Mutating a nanobody against a group II intron maturase domain

The target is a group II intron maturase-specific domain-containing protein.

Target sequence: MKKMKAEVKRNVNRRSLLVAKEEDLIKNLNPKITGWKNYYSTKRNEKWMQALDWYIICTFTRWYNKKHQRCNRMSKVGFVRNSIYEKGLKKMARA

Starting nanobody, numbered sequentially along the chain: EVQLVESGGGVVQPGGSLRLSCVASRISLSTYVMAWYRQTPGNQRDWLATIIGQRFEMYADSVKGRFTVSRDNAKNTVYLQMNSLRPEDTALYYCRDLMNDYWGQGTLVTVSS

Modelled complex:
């Protein structure tokens, strides 16, 4: 878990990535999500998988609000969640 | 209907501690993504902390190391433990269900001598 959290943060919520397009962050993160899903799908329960998905959503939300210079780093969670999945972000959770 | 009720606010001296509680009217908080915010007069609500399931916590830089978010699923309650309180922590504190976009009514914290 600690390694995956750090990897999500490294690929999304960094100052150098504020100029990146959301689509590019998703493209770079998806292979890691696919690898984690393949490895953990028989080793962890669905609630564990869903928790990592929400960690990713929240990390993108922090990035989004930083990019748009909003003091409230967790505003527009619903919009960001919809946007990243619409743009093809992979899920850990089965459904 | 889901209702979120914050409690535990009050007046405390600088350097003191408080624990805020957020209780839901429904028992399903065990899977909820919950967050704490605060608002000072004339300002927008500021995000402080998020708890996801029982494993993930996130904190705003301004409170990291001083505030801790936690949950007690048996009591359907999320907590915010606030340590080393400063006068600038004076605010109306809200809990929020991030998944369903519900807010509580807020509990007032005043840090003053």
């Amino acid at each position: 878990m600690k390694k995956m959290k750090a990897e999500v943060k490294r690929n999304v919520n960094r100052r150098s990535l504020l100029v990146a397009k959301e689509e590019d962050l998703i493209k770079n993160l998806n292979p890691k999500i696919t690898g984690w899903k393949n490895y953990y799908s028989t080793k962890r329960n669905e609630k564990w998988m869903q928790a990592l998905d929400w960690y990713i959503i929240c990390t993108f939300t922090r990035w989004y609000n930083k990019k748009h210079q909003r003091c409230n780093r967790m505003s527009k969670v619903g919009f960001v969640r919809n946007s990243i999945y619409e743009k093809g972000l992979k899920k850990m959770a089965r459904a | 209907e889901v209702q979120l009720v914050e409690s535990g606010g009050g007046v405390v001296q600088p350097g003191g501690s408080l624990r805020l509680s957020c209780v839901a009217s429904r028992i399903s908080l065990s899977t909820y993504v919950m967050a704490w915010y605060r608002q000072t007069p004339g300002n927008q609500r500021d995000w402080l902390a998020t708890i996801i399931g029982q494993r993930f916590e996130m904190y705003a830089d301004s409170v990291k190391g001083r505030f801790t978010v936690s949950r007690d699923n048996a009591k359907n309650t999320v907590y915010l433990q606030m340590n080393s309180l400063r006068p600038e922590d004076t605010a109306l504190y809200y809990c929020r269900d991030l998944m369903n976009d519900y807010w509580g009514q807020g509990t007032l914290v005043t840090v003053s001598s």

All structures and binding outcomes here are computer predictions, not measurements.

Round 1. What does S30Y+L98Y, in CDR1 and CDR3, do to the starting nanobody?

Result: It ranks far lower, so the start remains the parent sequence. Binder S30 has no stable contact, while L98 rests on target M74. The variant cannot be placed reliably, leaving no new contacts to explain the drop.

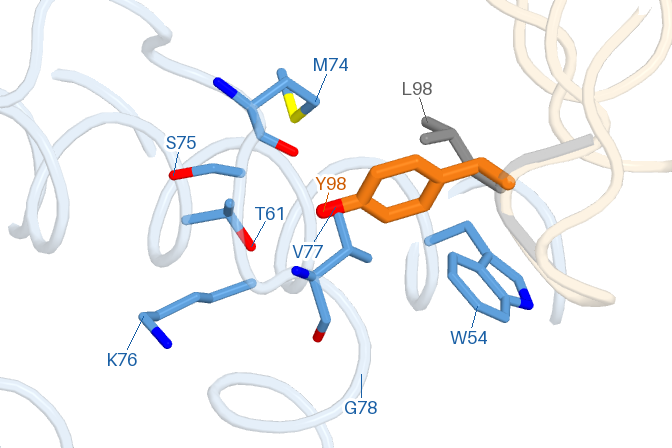
L98Y overlaid on the parent pose near target W54, M74 and V77, with the old side chain gray, the new one orange and target residues blue. The close-ups each come from a single predicted structure, whose polar contacts are dashed; the text follows the consensus of the predictions, so the two can differ.

Round 2. How does T50N+F56Y+M58W, all in CDR2, fare?

Result: It is predicted to be very harmful. In the parent sequence, F56 lies against target M1, K5, A51, L52 and Y55, M58 meets target Y55, C58 and T59, and T50 grazes target C58 and M74. The variant has no dependable pose, perhaps because this largely nonpolar patch resists added bulk or polarity.

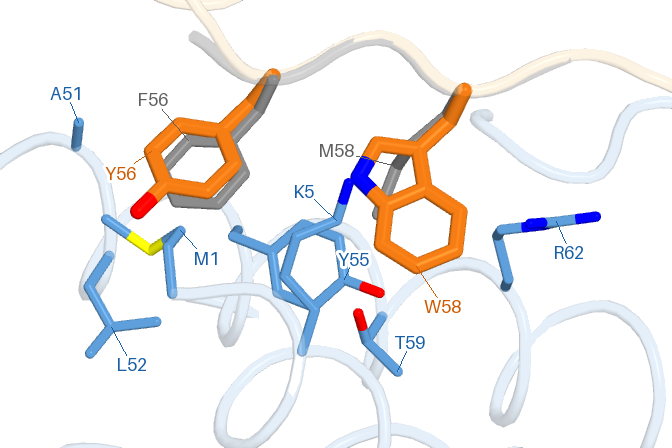
F56Y+M58W overlaid on the parent pose near target K5, Y55 and R62.

Round 3. What follows from V33L+F56Y+L98R, one mutation in each CDR?

Result: The design ranks far lower. The original side chains cover target W54, the patch around A51, and M74, respectively, and the variant's placement is uncertain. Burying a hydroxyl or a charge may be costly, but no mutation is tested alone.

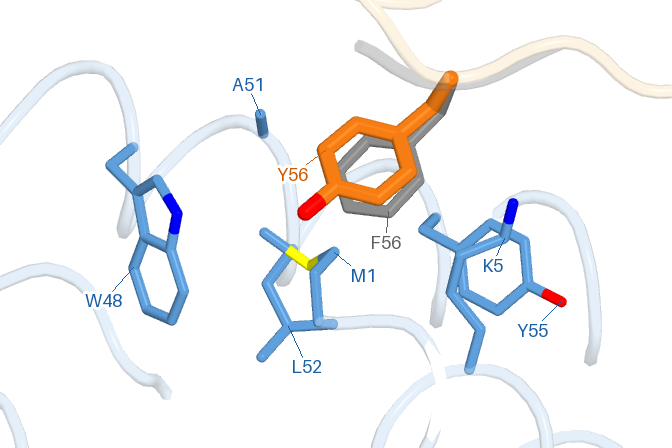
F56Y overlaid on the parent pose near target M1, A51 and Y55.

Round 4. How does V33R+F56A, in CDR1 and CDR2, compare?

Result: The pair is predicted to be very harmful, with no reliable pose. Arginine brings charge where valine touches target W54, and alanine removes the ring lying against target A51, L52 and Y55. Either could undo hydrophobic packing.

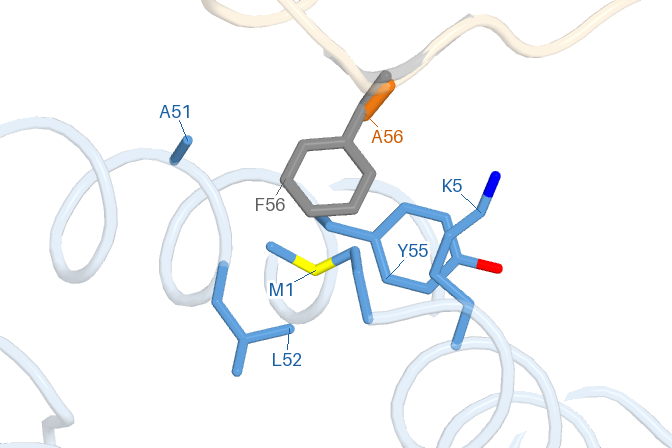
F56A overlaid on the parent pose near target A51, L52 and Y55.

Round 5. What about R55P+Y59F+L98Y, in CDR2 and CDR3?

Result: It ranks far lower. Beforehand, binder R55 leans on target W48, Y59 skims target R62 and L98 meets target M74; afterward, no convincing complex emerges. Proline restricts the backbone and may distort CDR2.

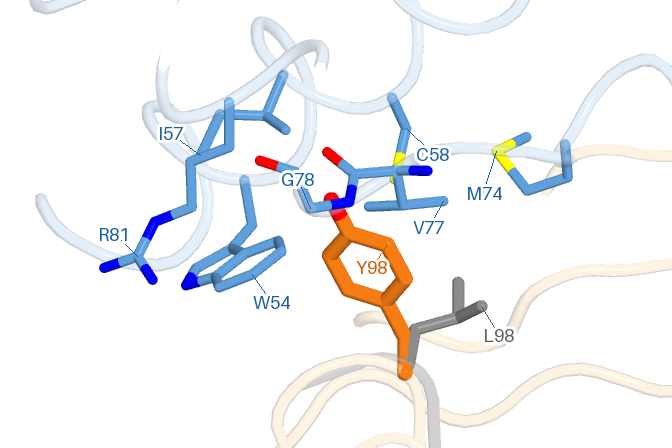
L98Y overlaid on the parent pose near target W54, M74 and V77.

Round 6. What does R55Y+L98Y+M99S, in the same loops, do?

Result: It ranks higher and becomes the parent sequence. Where arginine reaches only target W48, binder Y55 also meets M1, K47 and A51. Binder Y98 keeps target M74 and adds V77, while S99 gives up methionine's contact with target W54. Broader aromatic packing plausibly outweighs that loss, and L98Y is evidently tolerable in this company, despite rounds 1 and 5.

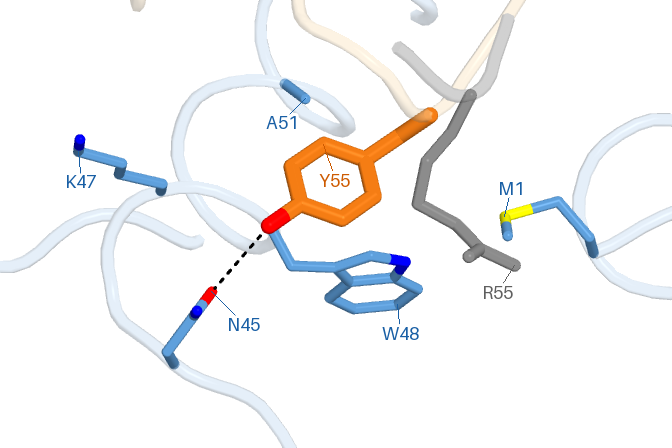
R55Y beside target M1, K47, W48 and A51.

Round 7. How does I52L+Y55N+Y59W, within CDR2, fare?

Result: It is predicted to be very harmful, and its pose is unresolved. In the parent sequence, I52 fits against target A51, W54 and Y55, and Y59 has a backbone hydrogen bond with target R62. Reshaping these residues, or losing the ring beside target W48, could be responsible.

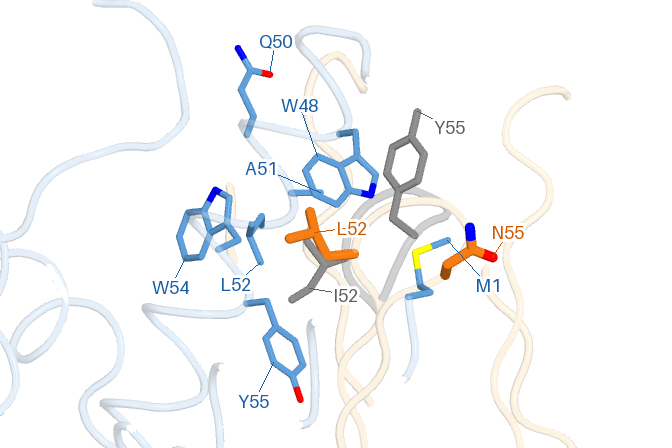
I52L+Y55N overlaid on the parent pose near target W48, A51 and W54.

Round 8. What happens with L29D+D101G, in CDR1 and CDR3?

Result: The variant ranks far lower and cannot be positioned with confidence. Neither original residue consistently touches the target, so contacts do not explain this. An effect on loop shape is possible.

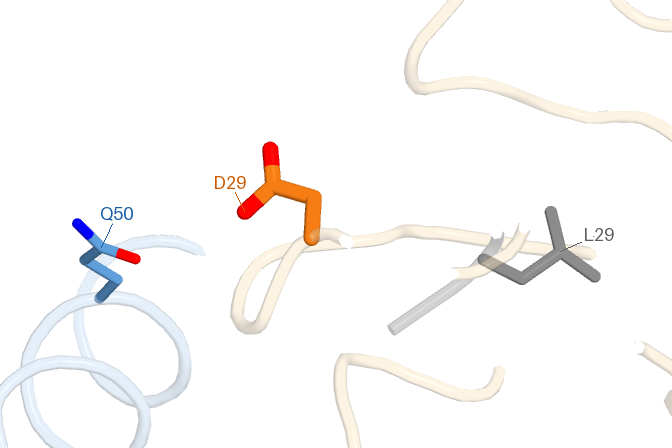
L29D overlaid on the parent pose near target Q50.

Round 9. Where does Y55W+Y98R, in CDR2 and CDR3, rank?

Result: Far lower, with no trustworthy pose. A larger ring replaces the tyrosine beside target W48, and a charge replaces the one on target M74 and V77. Arginine may suit that nonpolar pair poorly, consistent with round 3, though neither round isolates it.

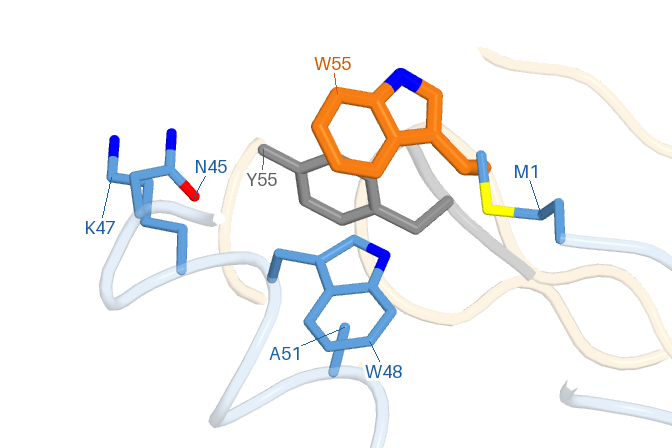
Y55W overlaid on the parent pose near target M1, K47 and W48.

Round 10. What is the effect of F56W+E57D in CDR2?

Result: It is predicted to be harmful. Binder W56 keeps phenylalanine's partners and adds target M4 and W48. Binder D57 forms a salt bridge and a backbone hydrogen bond with target K5, which glutamate only brushes. These gains do not explain the decline; crowding or the cost of shedding water might.

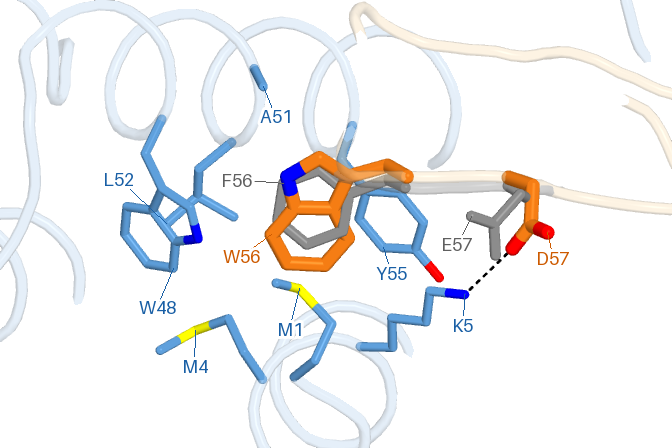
F56W+E57D beside target M4, K5, W48 and Y55.

Round 11. How does S30Q+T50S+I52G, in CDR1 and CDR2, compare?

Result: It ranks far lower, without a clear pose. Binder S30 and T50 make only glancing contacts, whereas I52 sits against target A51, W54 and Y55. Removing that side chain is the likeliest cause, since glycine can leave a cavity and loosen a loop.

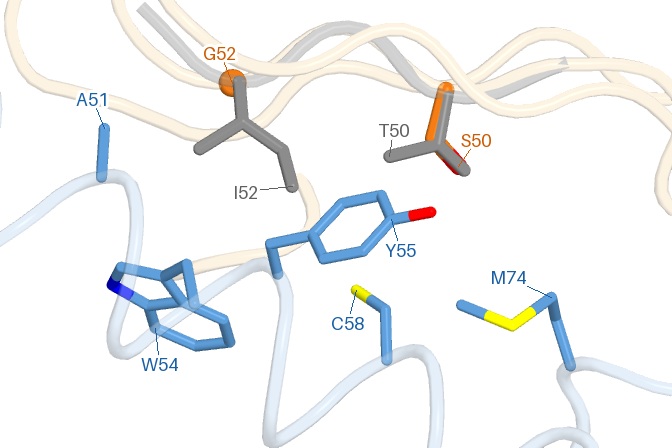
I52G+T50S overlaid on the parent pose near target W54, Y55 and C58.

Round 12. What does V33A+G53L, in the same loops, do?

Result: The pair is predicted to be helpful and is carried forward. Binder A33 retains valine's contact with target W54, and L53 reaches target K47, where glycine has no lasting partner. Elsewhere, binder Y98 gains target W54 and binder M58 loses target R62. Leucine may pack along lysine's hydrocarbon stem while alanine makes room for Y98, but their contributions cannot be separated.

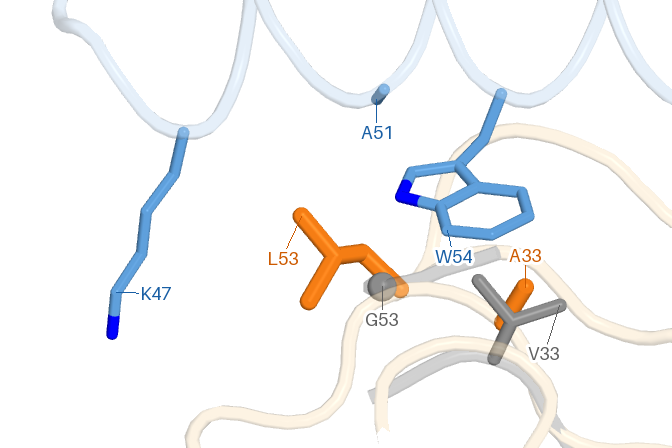
V33A+G53L beside target K47, A51 and W54.

Round 13. What follows from S30Y+Y32I in CDR1?

Result: It ranks higher and becomes the parent sequence. Binder position 30 has no stable contact before or after. Binder Y32 touches target K47, Q50 and W54 and hydrogen bonds to Q50, whereas I32 keeps only W54. The contacts do not explain the gain, but that hydrogen bond appears dispensable.

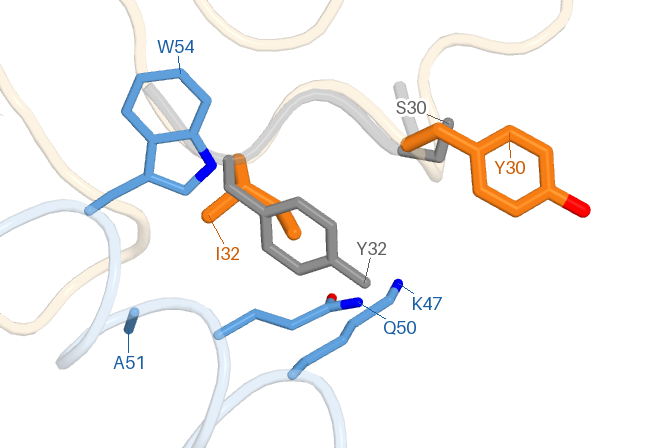
Y32I+S30Y with target K47, Q50 and W54.

Round 14. How does Y59F+D101G, in CDR2 and CDR3, fare?

Result: It is predicted to be harmless, ranking about level, and is not kept. Either ring at binder position 59 just grazes target R62, and position 101 still lacks a steady partner. This points toward L29D as the problem in round 8, although the parent sequence differs.

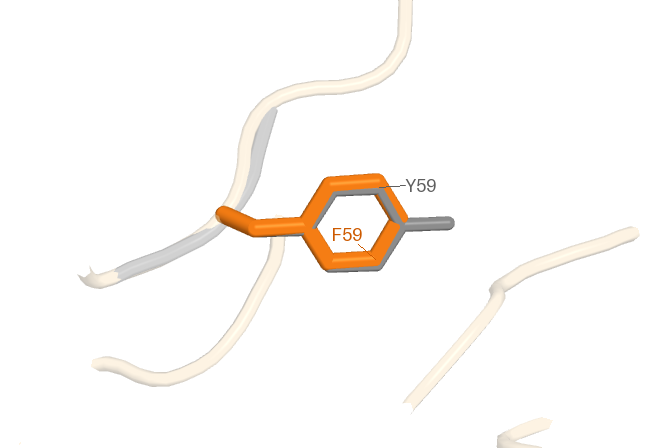
Y59F, with no target residue close enough to draw.

Round 15. What about I52Y+F56I+S99F, in the same loops?

Result: It is predicted to be very harmful, leaving the pose uncertain. Binder I52 and F56 both press on target A51 and Y55, while S99 brushes target W54. Exchanging branched and aromatic shapes may spoil the fit, as might extra bulk at 99.

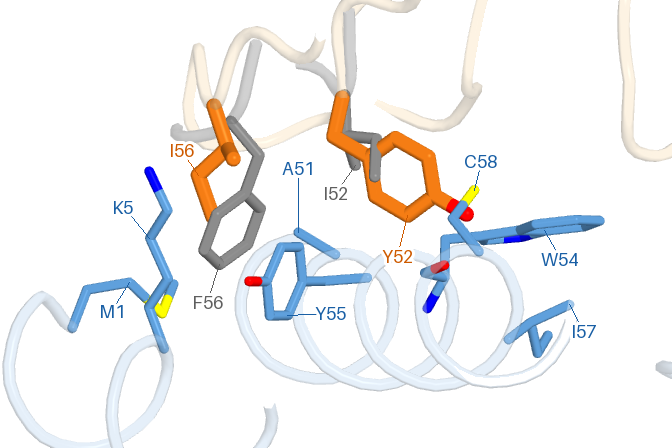
F56I+I52Y overlaid on the parent pose near target A51, W54 and Y55.

Round 16. Where does Q54E+Y59F, in CDR2, rank?

Result: About the same, so the parent sequence stands. Binder position 54 has no regular contact with or without the charge, and 59 still skims target R62, suggesting that its hydroxyl adds little.

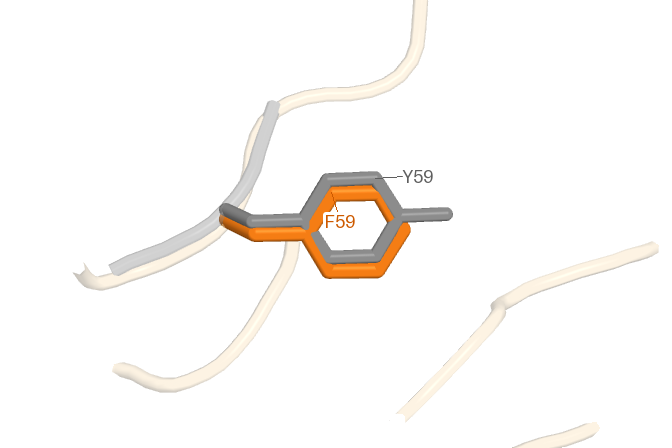
Y59F, with no target residue within drawing range.

Round 17. What does S28T+Q54E+Y59F, in CDR1 and CDR2, do?

Result: It is predicted to be harmless but brings no clear gain and is not kept. Binder positions 28 and 54 have no steady partners before or after, and 59 keeps its light touch on target R62, which probably explains the tolerance.

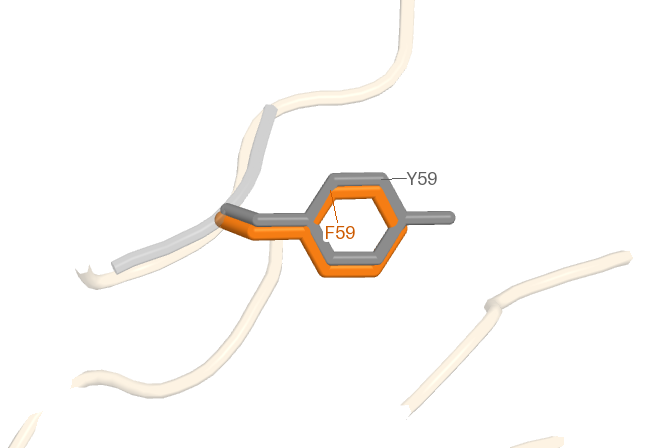
Y59F, shown without target residues because none is near enough.

The best design combines R55Y+L98Y+M99S, V33A+G53L and S30Y+Y32I, and ranks far higher than the start, with a confidently predicted interface.

Final sequence: EVQLVESGGGVVQPGGSLRLSCVASRISLYTIAMAWYRQTPGNQRDWLATIILQYFEMYADSVKGRFTVSRDNAKNTVYLQMNSLRPEDTALYYCRDYSNDYWGQGTLVTVSS

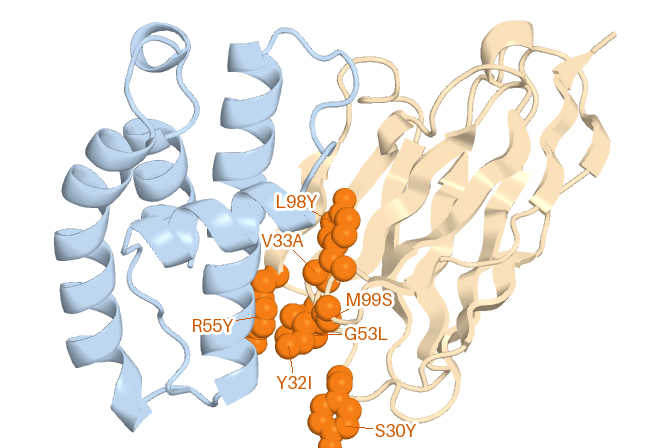
The final complex, with the target pale blue, the binder pale orange and side chains that differ from the start as orange spheres.

The predictions favor closely fitted hydrophobic cover over the target's helices. Binder I52, F56 and M58 supply a branched chain, a plain aromatic ring and a flexible nonpolar chain around target Y55. Tyrosine at binder 55 covers target M1, W48 and A51, leucine at 53 meets target K47, and tyrosine at 98 spans target W54, C58, M74 and V77. Compact nonpolar residues at binder 32 and 33 suit target W54. In the unmutated framework, Y37 and R45 make backbone hydrogen bonds with target M74 and N72, and W47 lies on target R62, R73 and M74.

The predictions disfavor combinations that replace binder I52 or F56, put arginine at 33 or 98, put proline, asparagine or tryptophan at 55, or put aspartate at 29, though none of these is tested singly. Modest changes at 28, 54, 59 and 101 appear tolerated, and extra contacts alone do not guarantee better predicted binding.